Fitting a nanobody to RsfS

How does a binder grip a surface where oily side chains sit among acidic ones? Covering the first pushes water away, while the second need water or a polar partner. That is the problem at this site on RsfS, the ribosomal silencing factor from a Hydrogenedentes bacterium. The structures and outcomes here all come from computation, with nothing measured in a lab.

The target sequence: MLRIGTIAADYKAIDLRAYDVRDLTLIADSFVICSAASEPQFKAIANGIRDRMKKAGVRLLRSEGEPRGGWRVLDYGIVIVHIFREEARAFYDLDGLWGDAPAIDLGSSEKPER

The starting nanobody: EVQLVESGGGLVQAGGSLRLSCAASGRTDSIYVMGWFRQAPGKERTFVARIRWGDGSTYYADSVKGRFTISRDNAKNTVYLQMNSLKPEDTAIYYCAAVLVDEDRTISPYWGQGTQVTVSS

The predicted pose of the binder on its target:
């Protein structure tokens, strides 16, 4: 969990959030959602997470999404990562869908705003 | 499964108006959001507008705010896009899209076949 958040932040992911969804679904324990401002950043976030998680020995179970629609999914089993282009995030509205789930503090390594 | 059927596209002069419709059929009780994307020739598909099915809240791309209005008719499972003050830059194939969320919170996107909107100057 924190590793994925740190990697996404290193690639300057926008509006990085995580939700504890254990009480809402059986498909995962948590979701991590973030945005990219550009197509190169969108690809860089996805590839960066994949590469660094592989080096850490964490197996990617599946990858999916609609890249032409600006949505990519990296499924690590207990954690599912959603990466969006900014406008696609507004369409899918997953923050609204999971808004009643407890937020997870991705902390703090570099710089909490709060 | 859900099927999405768009209508209302066509040719219109700059400054004119068109109204697009998209009717959903099939398993419509799982619809979470519906909305519109568009794709101009040689460009990537881009977001236009969406409406949340449960509470009707809307969201628009900056390029269409104030000119386009998305609305819904829940009884007919239909979403509308009222397009006013059309510009040549609005010329594109407009795609209806829906996101379904089932009881397990599985997220499934669906797309229509698209309808052409051409705005002549």

Numbering runs sequentially along each chain, without an antibody scheme. Each variant carries one swap in the binder and is compared with the parent, the best design so far.

Problem: Thr106, in the binder's CDR3 loop, has no steady target contact. True or false: with p.Thr106Tyr, predicted binding falls below the parent's.

Solution: False; predicted binding improves, and this variant becomes the parent. Tyrosine rests against target Ile27, probably helping by reaching surface that threonine cannot. Other contacts shift too, including a new one between framework Phe37 and target Gly69.

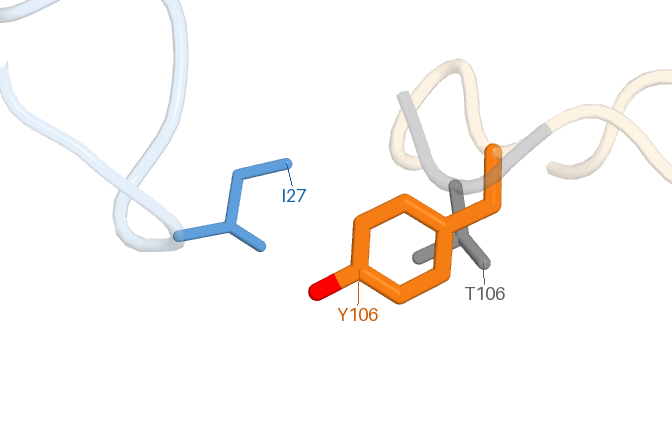
The p.Thr106Tyr swap near Ile27, with the old side chain gray, the new one orange and target residues blue. Dashes in these pictures mark polar contacts in a single prediction; some don't hold up in repeat predictions, and the text doesn't count them.

Problem: Val101 in CDR3 leans on target Leu97. What would you expect from p.Val101Pro?

Solution: Expect much weaker binding. No reliable pose emerges. Proline restricts the backbone and removes its amide hydrogen, which may distort the loop.

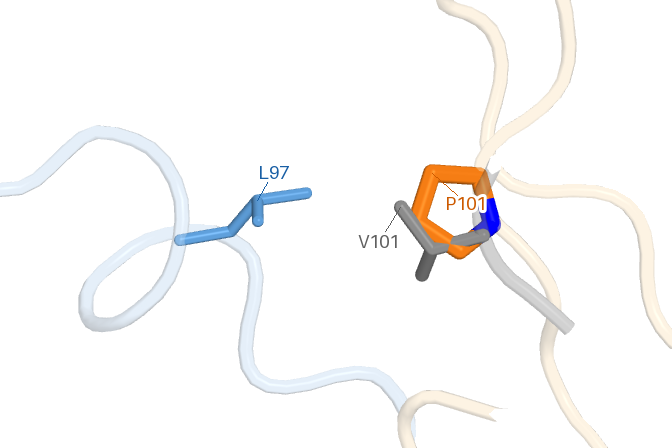
The p.Val101Pro swap beside target Leu97.

Problem: Val99 in CDR3 sits against target Phe91 and Tyr92. Would p.Val99Thr be worth keeping?

Solution: Yes, predicted binding improves, and this is the new parent. Threonine has nearly valine's shape and touches the same rings, while binder Ile107 regains a starting contact with target Leu97. The loop may settle better, though the contacts show no specific role for the hydroxyl.

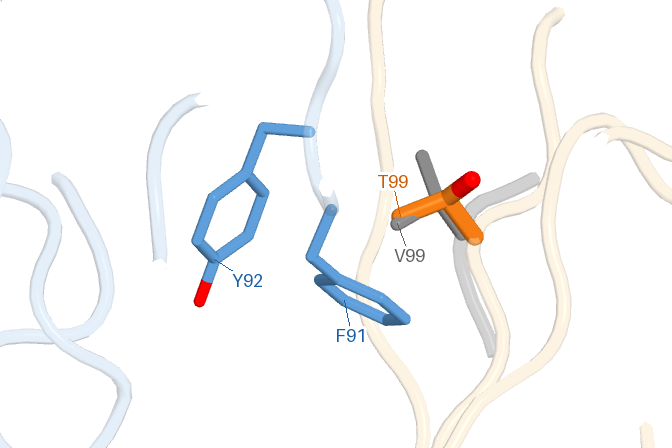
The p.Val99Thr swap with target Phe91 and Tyr92.

Problem: Ile107 in CDR3 nestles among target Trp71, Tyr92, Leu94 and Leu97. Is the p.Ile107Leu variant predicted to bind more weakly or more strongly?

Solution: Probably neither; the predictions are roughly equal, so the parent stays. Leucine touches the same residues, suggesting that this oily patch accepts either branching pattern.

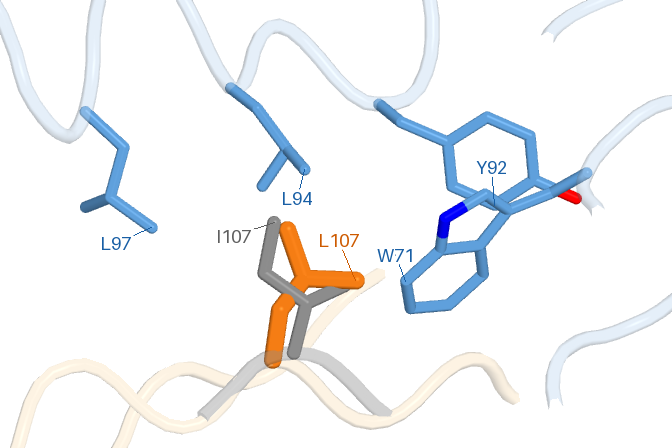
The p.Ile107Leu swap among target Trp71, Tyr92, Leu94 and Leu97.

Problem: Would p.Val101Ser, replacing the CDR3 valine that meets target Leu97, be expected to mature affinity?

Solution: No, predicted affinity erodes sharply, and the model finds no convincing pose. Small, polar serine is probably a poor substitute against leucine's hydrocarbon.

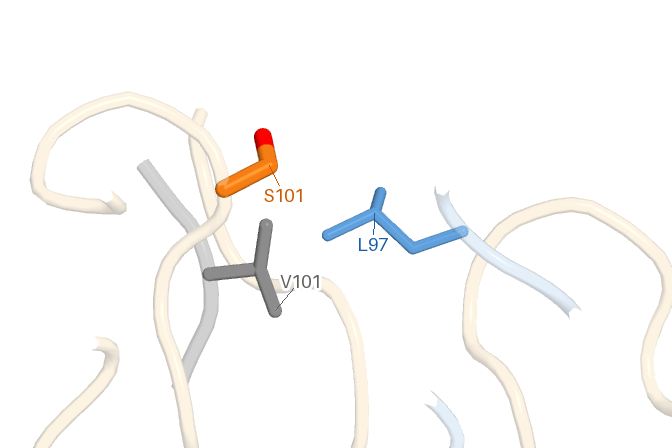
The p.Val101Ser swap beside target Leu97.

Problem: Arg50 in CDR2 lies against target Ala90 and Phe91 and hydrogen-bonds to the Ala90 backbone. Is it true that p.Arg50Trp would leave modelled binding unaffected?

Solution: No, predicted binding drops steeply. Tryptophan still touches Phe91 but loses the hydrogen bond, and binder Tyr32 loses its bonds to the backbone of target Asp93 and Leu97. The rigid ring seems to upset neighbors that flexible arginine accommodates.

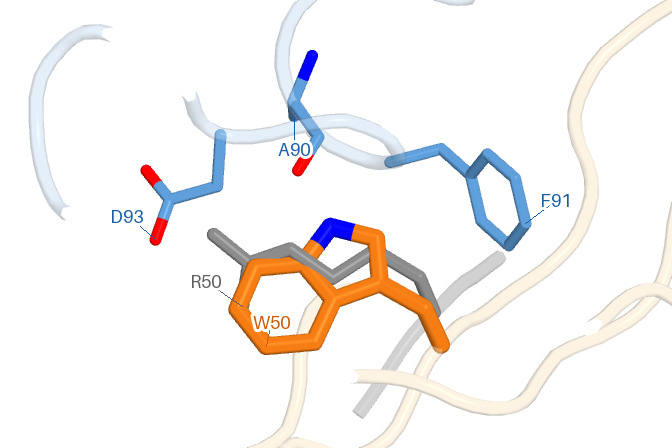
The p.Arg50Trp swap with target Ala90, Phe91 and Asp93.

Problem: Gly35 in CDR1 only grazes target Phe91. True or false: with p.Gly35Tyr, the binder is expected to bind less well.

Solution: True, far less well in the prediction, and no dependable pose is found. Glycine probably leaves room for Phe91 that a tyrosine ring would fill.

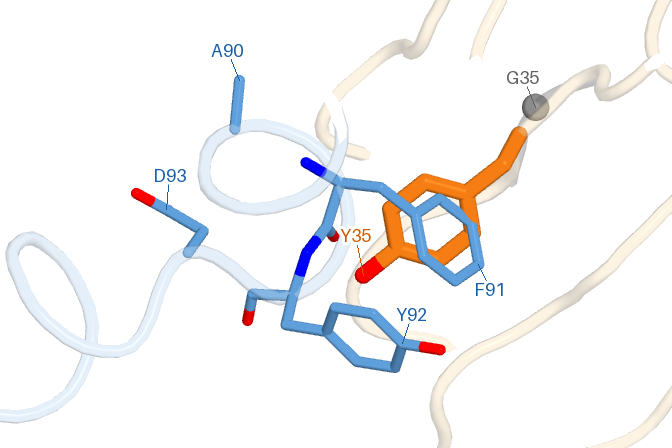
The p.Gly35Tyr variant laid onto the parent's pose, near target Ala90, Phe91, Tyr92 and Asp93.

Problem: Arg105 in CDR3 lies along target Leu97 and Trp98, hydrogen-bonds to the Leu97 backbone and forms a salt bridge with Asp100. What would you expect from p.Arg105Gly?

Solution: Expect weaker binding. Glycine merely brushes target Thr25, Ile27 and Trp98. Binder Arg50 gains a salt bridge to target Asp93, but that apparently cannot replace Arg105's polar bonds and packing.

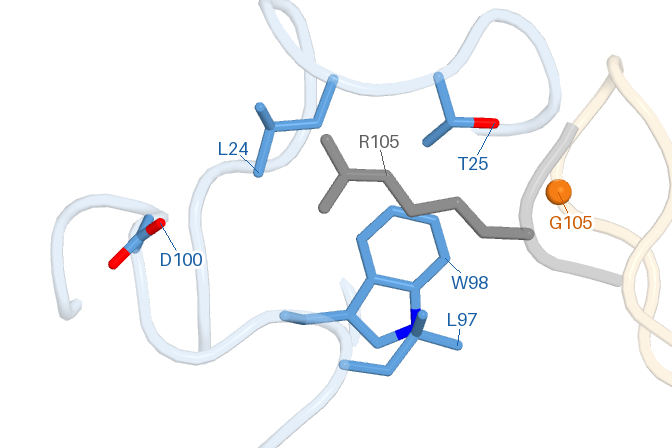
The p.Arg105Gly swap with target Leu24, Thr25, Leu97, Trp98 and Asp100.

Problem: Gly54 in CDR2 makes no lasting contact with the target. Would p.Gly54Ser be worth adopting?

Solution: Not especially; predicted binding barely changes, and the parent stays. Serine finds no steady partner either, which likely explains the indifference.

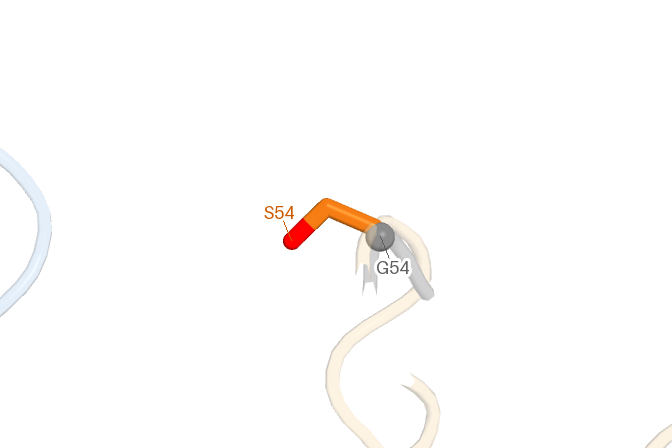
The p.Gly54Ser swap, with no target residue close enough to draw.

Problem: Binder Arg105 engages target Leu97, Trp98 and Asp100. Would the p.Arg105Leu variant be expected to bind more weakly or more strongly?

Solution: Much more weakly, the prediction says. Leucine settles against target Leu24 and Trp98 but can form neither the salt bridge nor the side-chain hydrogen bond. Oily contact alone seems insufficient here.

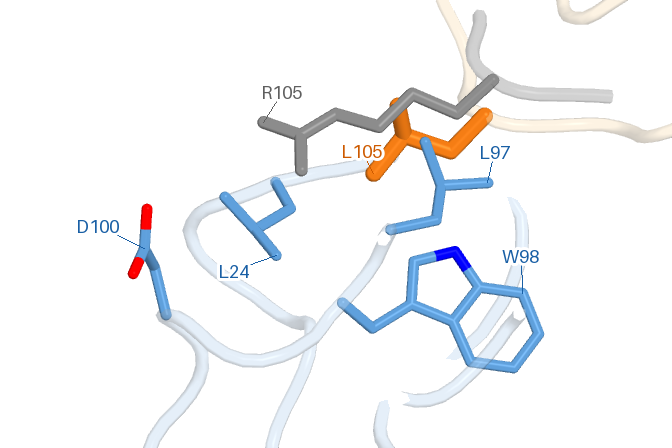
The p.Arg105Leu swap with target Leu24, Leu97, Trp98 and Asp100.

Problem: Tyr59 in CDR2 rests on target Ala90. Is p.Tyr59Trp predicted to mature affinity?

Solution: No, modelled affinity declines. Tryptophan still meets Ala90, but binder Tyr32 loses its bond to the target's Asp93 backbone, and binder Ile107 slips off target Tyr92. The larger ring may nudge the whole nanobody.

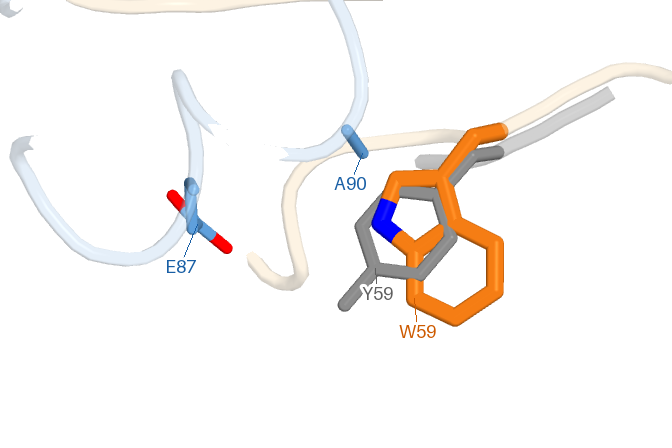
The p.Tyr59Trp swap near target Glu87 and Ala90.

Problem: Binder Val101 presses on target Leu97. Is it true that p.Val101Thr would leave computed binding unaffected?

Solution: No, predicted binding falls a long way. Threonine hardly reaches Leu97 despite its similar shape. Together with proline and serine, this suggests a need for both valine's branched shape and its nonpolar surface.

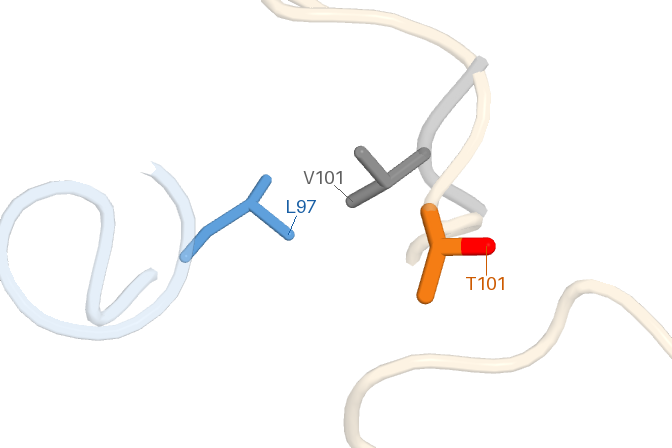
The p.Val101Thr swap near target Leu97, with the parent laid onto the variant's pose.

Problem: Thr99 in CDR3 contacts target Phe91 and Tyr92. True or false: p.Thr99Asp lowers predicted binding.

Solution: True, and severely, leaving no credible pose. Valine and threonine are both neutral, whereas aspartate would probably bury an unpaired charge against aromatic rings.

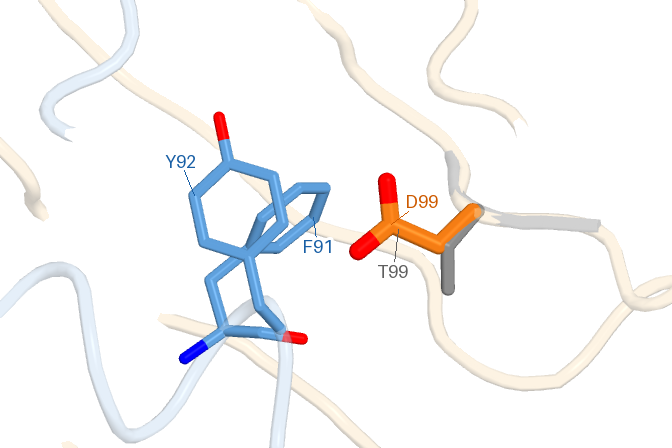
The p.Thr99Asp variant laid onto the parent's pose, beside target Phe91 and Tyr92.

Problem: Binder Ile107 touches target Trp71, Tyr92, Leu94 and Leu97. What would you expect from p.Ile107Val?

Solution: Expect roughly unchanged binding, so the parent stays. The shorter valine keeps only the Trp71 contact. The contacts do not explain why this costs so little, but the position appears tolerant of aliphatic side chains.

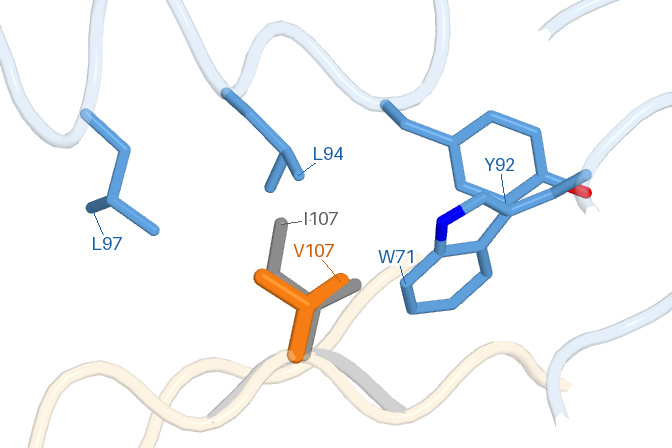
The p.Ile107Val swap with target Trp71, Tyr92, Leu94 and Leu97.

Problem: Asp104 in CDR3 just skims target Trp98. Would p.Asp104Leu be worth keeping?

Solution: No, predicted binding declines. Leucine makes the same faint contact, so the interface offers no explanation. Aspartate may help shape the loop or simply suit an exposed position.

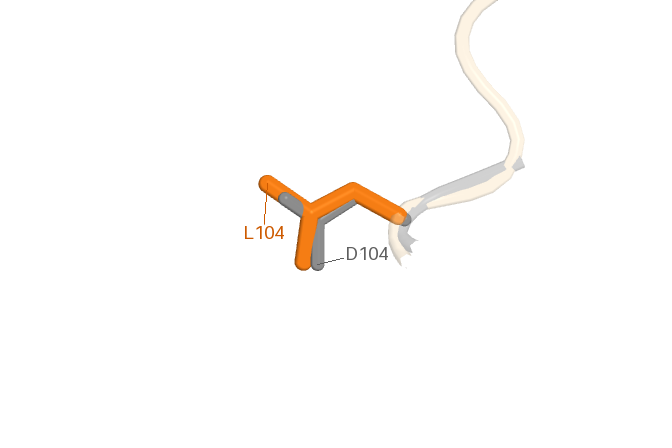
The p.Asp104Leu swap, with no target residue near enough to show.

Problem: Binder Arg105 spans target Leu97, Trp98 and Asp100. Is the p.Arg105Ser variant predicted to bind more weakly or more strongly?

Solution: Far more weakly, according to the prediction. Serine touches only Trp98, and appears to lack the reach and charge for arginine's other partners. Why glycine suffers less than serine or leucine is unclear from the contacts.

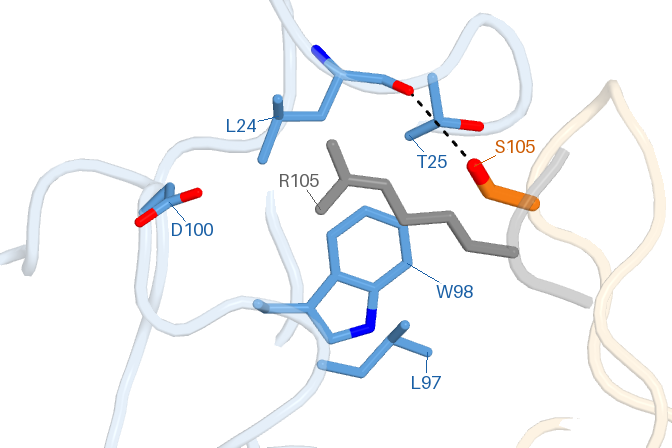
The p.Arg105Ser swap with target Leu24, Thr25, Leu97, Trp98 and Asp100.

Problem: Binder Gly35 lies at the edge of contact with target Phe91. Would p.Gly35Trp be expected to mature affinity?

Solution: No, computed affinity falls heavily, and no trustworthy pose appears. As with tyrosine, the likely cause is crowding, so a faint contact need not mean spare room.

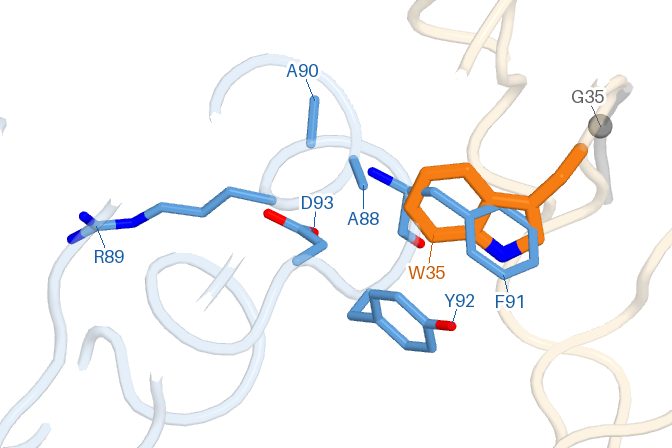
The p.Gly35Trp variant laid onto the parent's pose, near target residues Ala88 through Asp93.

The best design carries p.Thr106Tyr and p.Val99Thr and is predicted to bind far better than the start, with moderate confidence in the modelled interface. In this model, Tyr106 hydrogen-bonds to target Glu64 instead of resting on Ile27, so its exact partner is uncertain.

The final sequence: EVQLVESGGGLVQAGGSLRLSCAASGRTDSIYVMGWFRQAPGKERTFVARIRWGDGSTYYADSVKGRFTISRDNAKNTVYLQMNSLKPEDTAIYYCAATLVDEDRYISPYWGQGTQVTVSS

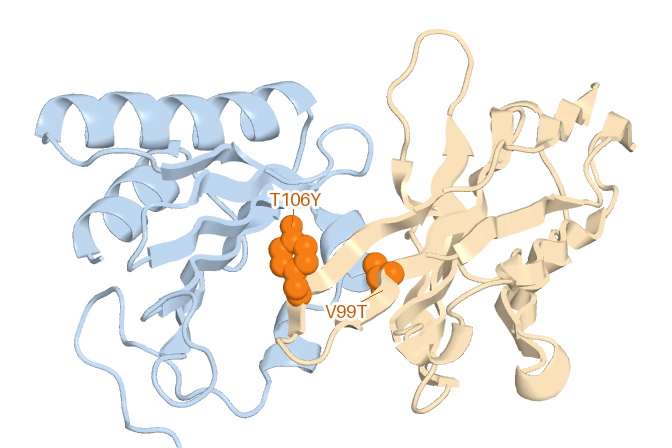
The final complex, with the target pale blue, the binder pale orange and the changed side chains as orange spheres.

What does RsfS want from a binder? The predictions favor covering its Phe91, Tyr92 and Leu97 closely while giving nearby acids and backbone atoms polar partners. Around target Phe91, that means binder Val33, Phe37, Phe47 and Ala97, with glycine leaving room at 35 and neutral, branched threonine at 99. Target Leu97 is best met by nonpolar Val101 and by Arg105, which also reaches target Asp100. Binder Arg50 bonds to the target's Ala90 backbone, while binder Tyr32 and Arg52, neither varied here, engage target Asp93.

Tyrosine is favored at binder position 106, isoleucine, leucine or valine serves at 107, and 54 accepts glycine or serine. The predictions argue against large rings at 35, tryptophan at 50 or 59, aspartate at 99, proline or small polar residues at 101, leucine at 104, and giving up the long, charged arginine at 105.